# Exploring nanobody mutations against an Aquimarina transporter ATPase

The target is a sugar ABC transporter ATPase from Aquimarina.

Target sequence: MSDTYISIVPTKIEKGKAAMLAEKFKSKLITDKIISKDCTPSENVASILVNNDDKFKSLENNKLEIVTNRKVFENGGNGLVEITCSKCDFDIIESNWMDAVEEWYYDSGKDDFRCPNCSNQTSITEYLFNPQWGFSELGFTFWNWPEFTEKFVSEIENLLGSKVGIVYGRI

Starting nanobody, numbered sequentially along the chain: QVQLVESGGGLVQAEGSLRLSCLVSGDLGIIFILGWYRQAPGKQREFVARIFTTGRTNYADSVRGRFTISKDNSKKTLYLQMGSLQPEDTAVYYCRLESSIDYWGQGTQVTVSS

Folding the sequences together gives this model.
Amino acid sequence: MSDTYISIVPTKIEKGKAAMLAEKFKSKLITDKIISKDCTPSENVASILVNNDDKFKSLENNKLEIVTNRKVFENGGNGLVEITCSKCDFDIIESNWMDAVEEWYYDSGKDDFRCPNCSNQTSITEYLFNPQWGFSELGFTFWNWPEFTEKFVSEIENLLGSKVGIVYGRI
Amino acid sequence: QVQLVESGGGLVQAEGSLRLSCLVSGDLGIIFILGWYRQAPGKQREFVARIFTTGRTNYADSVRGRFTISKDNSKKTLYLQMGSLQPEDTAVYYCRLESSIDYWGQGTQVTVSS
């Protein structure tokens, strides 16, 4: 019916390193036989999935998509419940927060958003989106894959040298 | 599913004008960026212009001041007004929607004769 995805999005990466980290990620998954060179699931894919099941391999839309350009990783156009200030938990969803997201996208240096409740001023990317979003120049989108184990996610964090966000979407 | 259908391409003399349209079918989502890209024979596809959900625009340097991107939300249509066209603007022009995933149209040919 609908397609789902899971995006693994590092929370911080060194400027200019997206392509190198993307190759490092891809090479590891190929070496471990999680994906084939064409980014489709391979023989060991079940080992990194919570359900330990590889039946999704038979789906026509099950590729890993590697993103190395600046992008807002979101949930598929709906389902956003709240955006809360990290200092006071005030929900800014009824504000002009989208203007700050645009400034982030253009990398203008002007993506700060001032919380109207506590006056804390920080990048819009440091606000807490529920469900989670990702803001990055690097991301890994897995089309129609089952959920990953915590062990796999931790291994990816170590590989990339960054904590990651896990962004779920449906379209 | 989202589908993008371009129209408005054709043959035009240098210094002429064309308006491209891109009809979007389907749901656009909360955050989306609509844009135009082009690919000349033997070259890589290149960015031309984009418009963000908020209405802000961004242009490639090679078209700034000559091209204008706009959208009509009620008609779900993206436009590219191209003025002062030159032979180097000859290309297939593609509409792109950046949202949850990238969507591309099939392209429309623009040919600028001297």
């Amino acid at each position: 019916m609908s397609d789902t995805y899971i995006s693994i999005v590092p929370t911080k990466i060194e400027k200019g390193k997206a392509a190198m980290l993307a190759e490092k990620f891809k090479s590891k998954l190929i070496t471990d036989k999680i994906i084939s060179k064409d980014c489709t699931p391979s023989e060991n894919v079940a080992s990194i999935l919570v359900n330990n099941d590889d039946k999704f391999k038979s789906l026509e839309n099950n590729k890993l998509e590697i993103v190395t350009n600046r992008k807002v990783f979101e949930n598929g156009g709906n389902g956003l419940v709240e955006i809360t200030c990290s200092k006071c938990d005030f929900d800014i969803i009824e504000s002009n927060w989208m203007d700050a997201v645009e400034e982030w996208y253009y990398d203008s240096g002007k993506d700060d958003f001032r919380c109207p409740n506590c006056s804390n001023q920080t990048s819009i990317t440091e606000y807490l989106f529920n469900p989670q979003w990702g803001f990055s120049e690097l991301g890994f989108t897995f089309w129609n894959w089952p959920e990953f184990t915590e062990k796999f996610v931790s291994e990816i964090e170590n590989l990339l040298g960054s904590k990651v966000g896990i962004v779920y979407g449906r379209i | 599913q989202v589908q993008l259908v371009e129209s408005g391409g054709g043959l035009v003399q240098a210094e002429g004008s064309l308006r491209l349209s891109c009809l979007v079918s389907g749901d656009l989502g909360i955050i989306f960026i609509l844009g135009w890209y082009r690919q000349a024979p033997g070259k890589q596809r290149e960015f031309v212009a984009r418009i963000f959900t908020t209405g802000r625009t961004n242009y490639a340097d090679s078209v700034r001041g000559r091209f204008t991107i706009s959208k009509d939300n009620s008609k779900k249509t993206l436009y590219l007004q191209m003025g002062s066209l030159q032979p180097e603007d000859t290309a297939v022009y593609y509409c792109r929607l950046e949202s949850s995933i990238d969507y591309w149209g099939q392209g429309t040919q623009v040919t600028v004769s001297s």

All structures here are computed, so read every effect on binding as a prediction rather than a measurement.

## 1. What does an aromatic ring do at position 50?

The first variant has phenylalanine in place of the nanobody's Arg50, a CDR2 residue that grazes the target's Tyr105 and Tyr106. The mutation is predicted to be harmless but no real help, so the starting design remains the current lead. The ring packs against Tyr106, while the binder's Thr54 loses its packing on target Glu102, perhaps cancelling any gain.

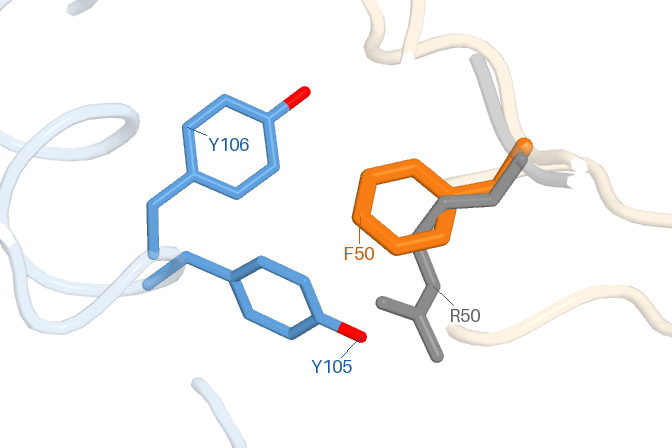
Phenylalanine in place of Arg50 near Tyr105 and Tyr106, with the old side chain gray, the new one orange and target residues blue. Each close-up shows one of several predicted models, with close polar atoms joined by dashes; some don't hold up in repeat predictions, and the text doesn't count them.

## 2. How do changes in CDR2 and CDR3 combine?

This variant has tyrosine in place of Phe52, aspartate in place of Ser100 and tryptophan in place of Ile101. On the target, Phe52 contacts Glu102 and Tyr105, Ser100 touches Tyr5 and hydrogen-bonds to Lys71, Glu74 and Gly76, and Ile101 meets Trp143 and Ile171.

The modelled interaction gets weaker, with no reliable pose. Aspartate may repel Glu74, though any of the mutations could be responsible.

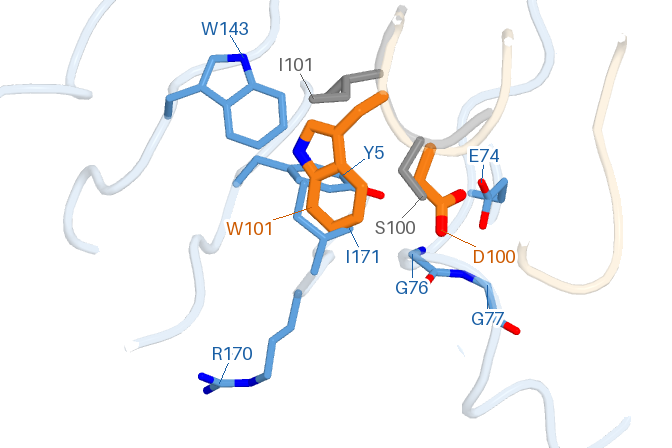
Aspartate 100 and tryptophan 101, overlaid on the earlier pose near target Tyr5, Glu74, Trp143 and Ile171.

## 3. Does position 101 take a charge?

Arginine goes in place of Ile101, the CDR3 residue lying against the target's Trp143 and Ile171. The variant outperforms in silico and becomes the current lead. Arginine keeps Trp143 but gives up Ile171, so these contacts alone do not explain the gain. Its positive charge may suit the nearby target Glu65.

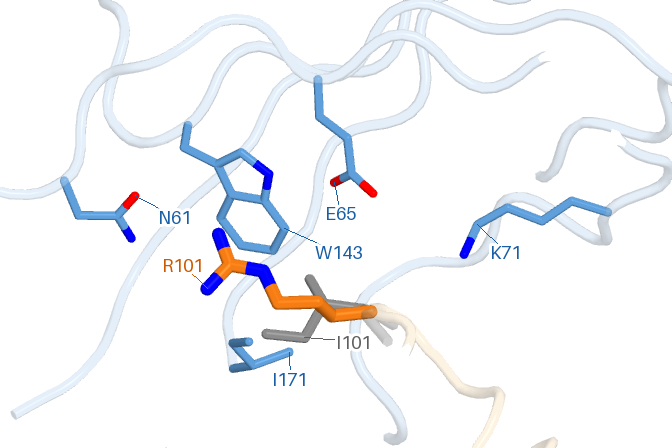
Arginine in place of Ile101, with target Asn61, Glu65, Lys71, Trp143 and Ile171.

## 4. What about leucine at 31 and arginine at 52?

Leucine in place of Ile31 changes a CDR1 contact with target Met98 and Trp133. Arginine in place of Phe52 changes one with target Glu102, Tyr105 and Tyr106. Together they are predicted to be very harmful, and the binding position becomes uncertain. Losing the ring that rests on the target's helix is a plausible cause, but it is not isolated.

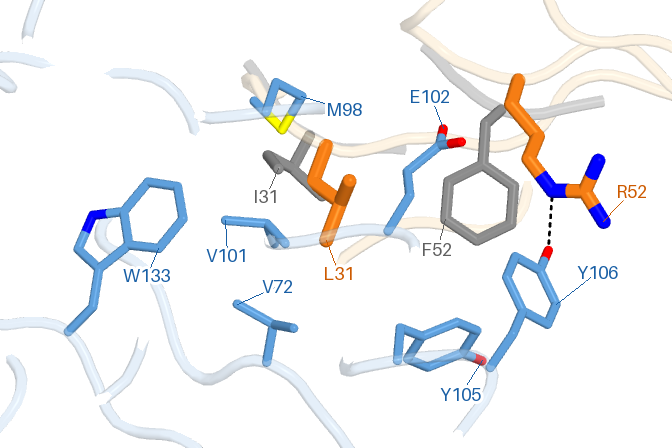
Leucine 31 and arginine 52, with target residues including Met98, Glu102, Tyr105 and Trp133.

## 5. What happens with new hydrophobic shapes at 33 and 103?

Here leucine comes in place of Ile33, which packs on target Tyr105, and tryptophan in place of Tyr103, which only brushes target Ile171. This variant is expected to be a much weaker binder. No dependable pose emerges, so contacts cannot tell us why.

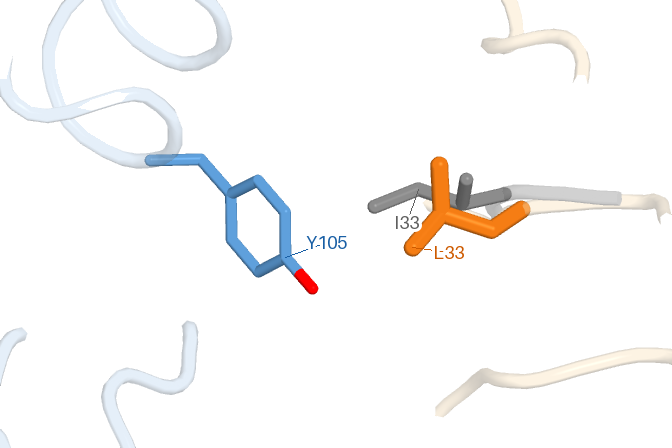
Leucine in place of Ile33 beside target Tyr105.

## 6. How does leucine fare at position 50?

The next variant has leucine in place of Arg50, which now just skims the target's Tyr106. The modelled interaction stays about the same, and the current lead stands. Leucine packs on Tyr106, while the binder's Ile30 loses target Leu80. Position 50 appears tolerant, with little to gain from either greasy side chain.

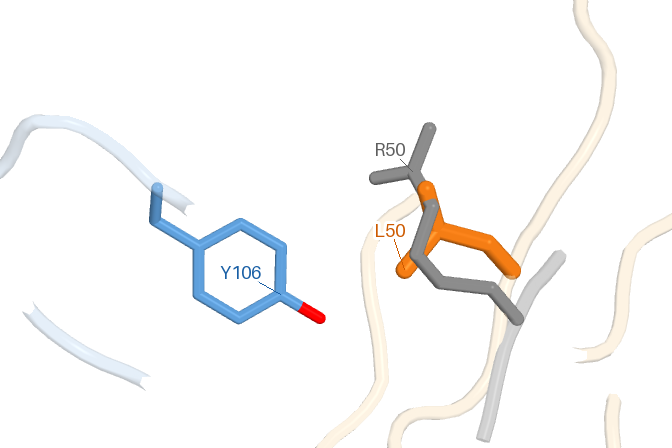
Leucine in place of Arg50 beside target Tyr106.

## 7. Is a ring a match for position 31?

Phenylalanine goes in place of Ile31, which contacts the target's Met98 and Trp133. The mutation is predicted to be helpful and joins the current lead.

Phe31 keeps both partners and adds target Val72, Val101, Glu102 and Tyr105. The binder's backbone at 30 and 31 now hydrogen-bonds to target Glu74, although CDR3 gives up some hydrogen bonds. The broad ring probably fills a largely hydrophobic hollow that isoleucine only partly occupies.

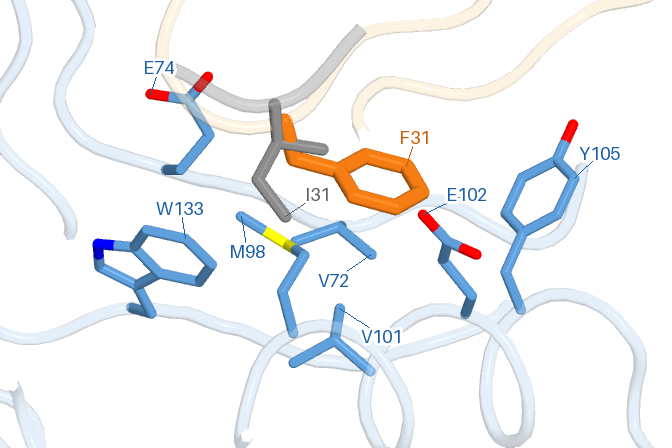
Phenylalanine in place of Ile31 among target Val72, Met98, Val101, Tyr105 and Trp133.

## 8. Does size matter at position 30?

This variant has serine in place of Ile30, which packs on target Glu74, Gly79 and Trp133 and bonds to Glu74 through its backbone. The swap is predicted to be harmless, without displacing the current lead. Serine retains the backbone bond and the Trp133 contact, suggesting that bulk here is dispensable.

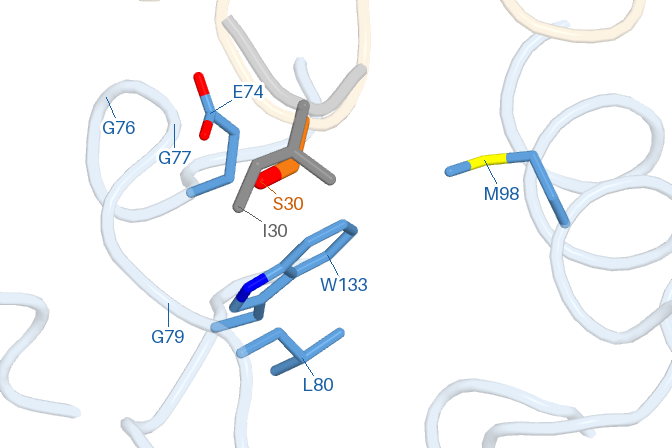
Serine in place of Ile30 near target Glu74, Gly79 and Trp133.

## 9. What follows from valine at 54 and arginine at 103?

Valine comes in place of Thr54, which packs on target Met98 and Glu102 and hydrogen-bonds to Glu102 through both side chain and backbone. Arginine comes in place of Tyr103, at the fringe of target Ile171.

The pair underperforms in silico. Valine preserves the packing and backbone bond but has no hydroxyl to offer Glu102, and Arg103 finds no lasting partner. The missing hydroxyl is a likely cost, though arginine may contribute.

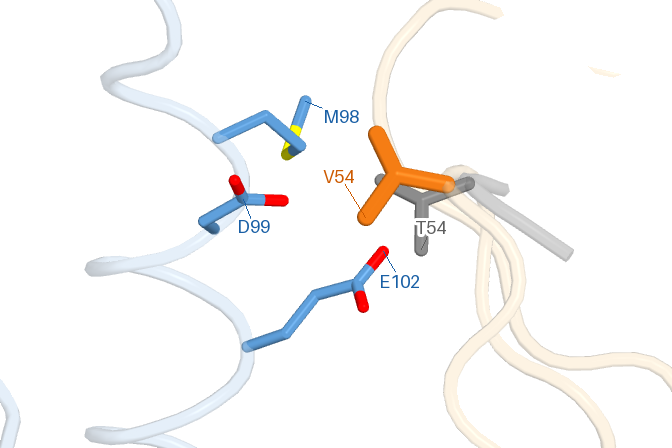
Valine in place of Thr54, with target Met98, Asp99 and Glu102.

## 10. How does the interface respond to rearranged charges?

We now have aspartate in place of Phe31, tyrosine in place of Arg50 and lysine in place of Arg56. Phe31 fills the hollow beside target Val72, Arg50 grazes target Tyr106, and Arg56 touches Tyr106 and forms a salt bridge with target Glu103.

The modelled interaction gets far weaker, and the nanobody cannot be placed reliably. Aspartate is the main suspect, since it would bring negative charge into a greasy site flanked by glutamates.

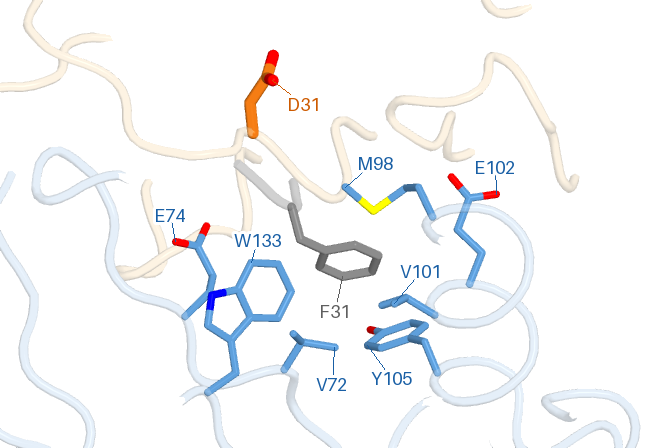
Aspartate in place of Phe31, overlaid on the earlier pose near target Val72, Glu74, Glu102 and Tyr105.

## 11. What do new side chains at 54, 98 and 103 bring?

The mutations are histidine in place of Thr54, methionine in place of Glu98 and isoleucine in place of Tyr103. The originals respectively hydrogen-bond to target Glu102, hydrogen-bond to target Tyr105 and brush target Ile171.

The combination is predicted to be very harmful. Histidine bonds to target Asp99 instead, methionine only grazes Tyr105 and Tyr106, and isoleucine makes no stable contact. The binder's Asn58 also lets go of Tyr106. Losing several polar anchors along the helix may explain the drop.

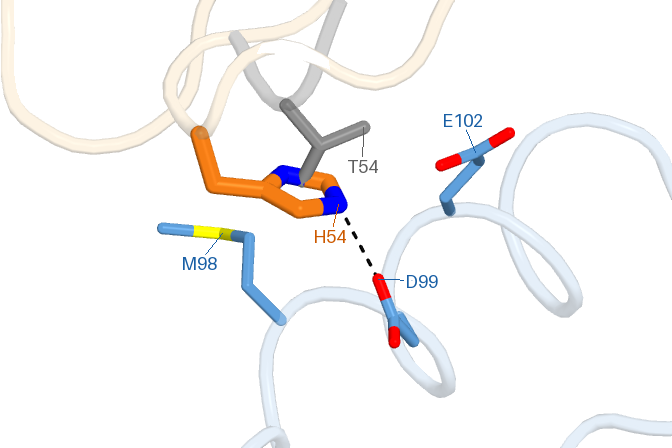
Histidine in place of Thr54, with target Met98, Asp99 and Glu102.

## 12. Where do two histidines and an isoleucine lead?

This variant has histidine in place of Phe31, isoleucine in place of Thr53 and histidine in place of Arg101. Phe31 occupies the hollow, Thr53 skims target Glu102, and Arg101 packs on target Trp143 and hydrogen-bonds to target Asn61.

It underperforms badly in silico, with no trustworthy pose. Histidine is smaller and more polar than phenylalanine and shorter than arginine, so it may suit neither site.

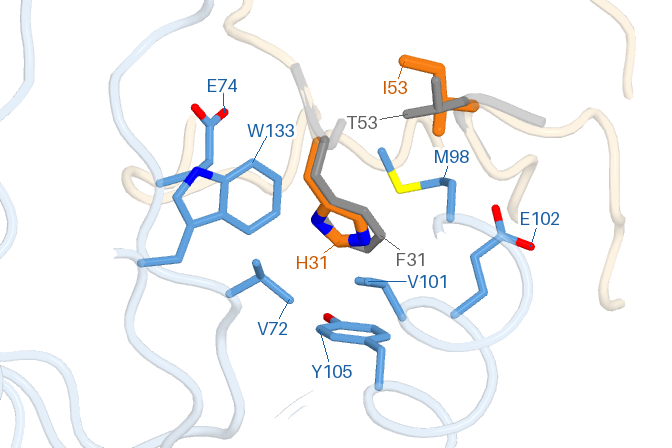
Histidine 31 and isoleucine 53, with target residues including Val72, Met98, Glu102 and Tyr105.

## 13. What about trimming 33 and enlarging 100?

Valine goes in place of Ile33, which packs on target Tyr105. Isoleucine goes in place of Ser100, which touches target Tyr5 and bonds to target Lys71 through its backbone.

The result is expected to be a stronger binder and becomes the current lead. Val33 keeps Tyr105, while Ile100 holds serine's contacts and adds target Glu74, Trp143 and Ile171. The binder's Arg101 also gains a salt bridge with target Glu65. Fuller packing at 100 is the likely reason, though valine's share is unknown.

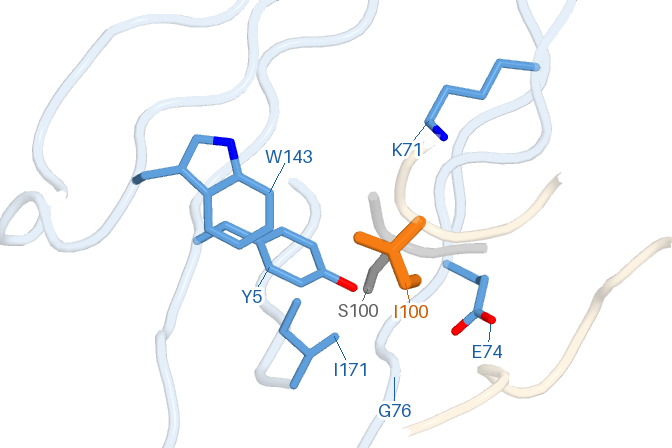
Isoleucine in place of Ser100 among target Tyr5, Lys71, Glu74, Trp143 and Ile171.

## 14. How does tyrosine at 32 fare with the earlier residues at 33 and 100?

Tyrosine comes in place of Phe32, which has no regular target partner. With it come isoleucine in place of Val33, on target Tyr105, and serine in place of Ile100, on the patch around target Trp143.

The modelled interaction gets weaker. Tyr32 stays out of contact and Ile33 keeps Tyr105, but Ser100 loses Glu74, Trp143 and Ile171, and the Arg101 salt bridge disappears. This again suggests that hydrophobic bulk at 100 matters.

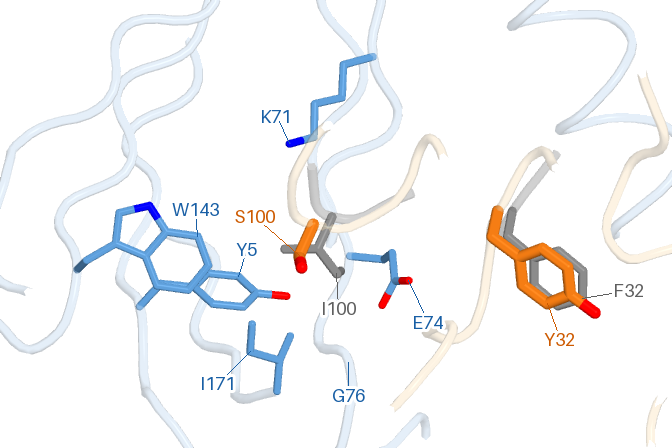
Serine 100 and tyrosine 32, with target residues including Tyr5, Glu74, Trp143 and Ile171.

## 15. What do methionine, proline and glycine do together?

The variant has methionine in place of Ile30, proline in place of Phe31 and glycine in place of Asn58. Ile30 and Phe31 combine packing with backbone bonds to target Glu74, while Asn58 packs on and hydrogen-bonds to target Tyr106.

It is expected to be a far weaker binder, and its pose is uncertain. Proline lacks both an aromatic ring and a backbone NH for Glu74, making it a likely contributor.

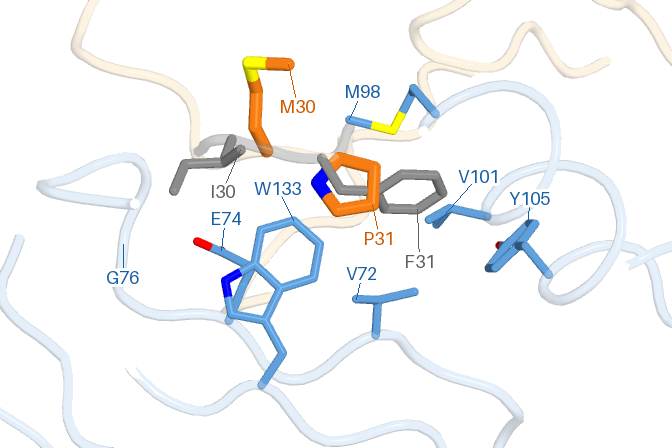
Proline 31 and methionine 30, with target residues including Val72, Glu74, Met98 and Trp133.

## 16. How do the original isoleucines behave in this setting?

Isoleucine returns in place of Phe31, in the hollow, and in place of Arg101, which contacts target Glu65 and Trp143. The double mutation is predicted to be very harmful. Ile31 still reaches target Val72, Met98 and Val101 but misses Glu102 and Tyr105. Ile101 regains target Ile171 but cannot form the salt bridge. Both losses fit the earlier single mutations.

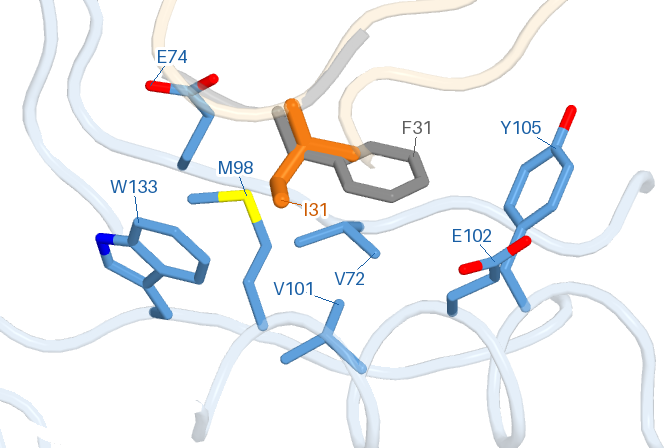
Isoleucine in place of Phe31 near target Val72, Met98, Val101, Glu102 and Tyr105.

## 17. What comes of small residues across all three loops?

This variant has serine in place of Ile30, valine in place of Thr53 and glycine in place of Ser99. On the target, Ile30 contacts Glu74, Gly79 and Trp133, Thr53 grazes Met98 and Glu102, and Ser99 makes a backbone bond to Lys71.

It outperforms in silico and takes over as the current lead. Ser30 and Gly99 preserve their backbone bonds, and Val53 adds one to Glu102. Serine alone made little difference earlier, so the gain may come from 53, 99 or the combination.

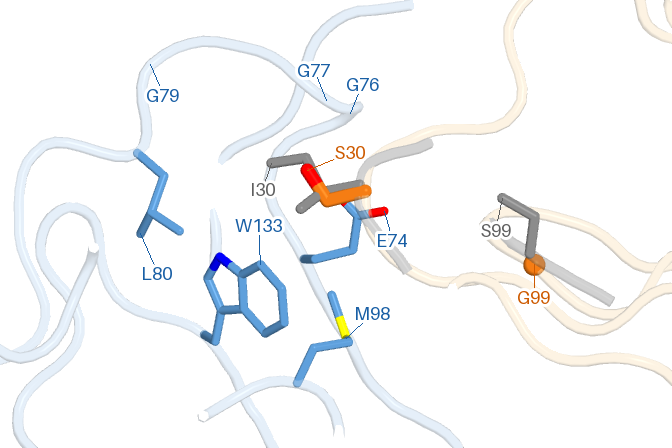
Serine 30 and glycine 99, with target residues including Glu74, Gly79 and Trp133.

## 18. Do tyrosine and isoleucine suit CDR3?

Tyrosine goes in place of Ile100, which packs on target Tyr5, Glu74, Gly76, Trp143 and Ile171. Isoleucine goes in place of Arg101, which engages target Asn61, Glu65 and Trp143.

The modelled interaction gets weaker, so the current lead stays. Tyr100 packs only on Trp143 and Ile171, and Ile101 merely brushes target Lys71. Poorer fit and the lost salt bridge could both contribute.

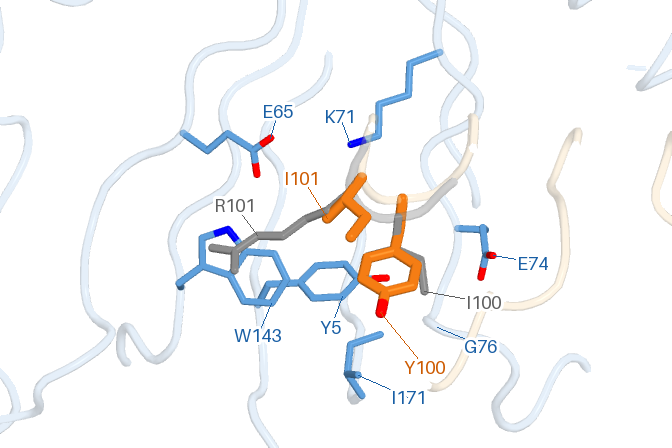
Tyrosine 100 and isoleucine 101, with target residues including Tyr5, Glu65, Trp143 and Ile171.

## What this target wants from a binder

Variant 17 is the best design overall and is expected to be a much stronger binder than the starting nanobody. It carries Ser30, Phe31, Val33, Val53, Gly99, Ile100 and Arg101.

Final sequence: QVQLVESGGGLVQAEGSLRLSCLVSGDLGSFFVLGWYRQAPGKQREFVARIFVTGRTNYADSVRGRFTISKDNSKKTLYLQMGSLQPEDTAVYYCRLEGIRDYWGQGTQVTVSS

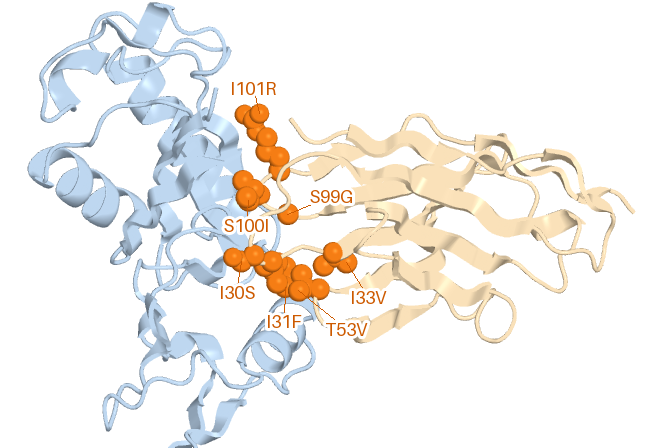
The final complex, with the target pale blue, the binder pale orange and side chains that differ from the start as orange spheres.

The predictions favor phenylalanine at binder position 31, filling the hollow lined by target Val72, Val101 and Tyr105. They favor arginine at 101, which lies on target Trp143 and reaches Asn61 and Glu65. Both are supported by single mutations. A branched hydrophobic residue at 100, against target Tyr5, Trp143 and Ile171, also looks valuable, though it is never tested alone.

Along the target's helix, the best models keep the binder's Phe52 and Thr54 on Glu102, Arg56 on Glu103, Asn58 on Tyr106, and Glu98 and a valine at 33 on Tyr105. Backbone bonds to target Glu74, Lys71 and Glu102 complete the interface. Positions 30 and 50 appear forgiving.

The models argue against smaller, polar or proline residues at 31, giving up arginine at 101, removing the hydroxyl at 54, and placing acidic side chains beside the target's glutamates. Most of these cautions come from combined mutations, so the blame on any one residue remains an inference.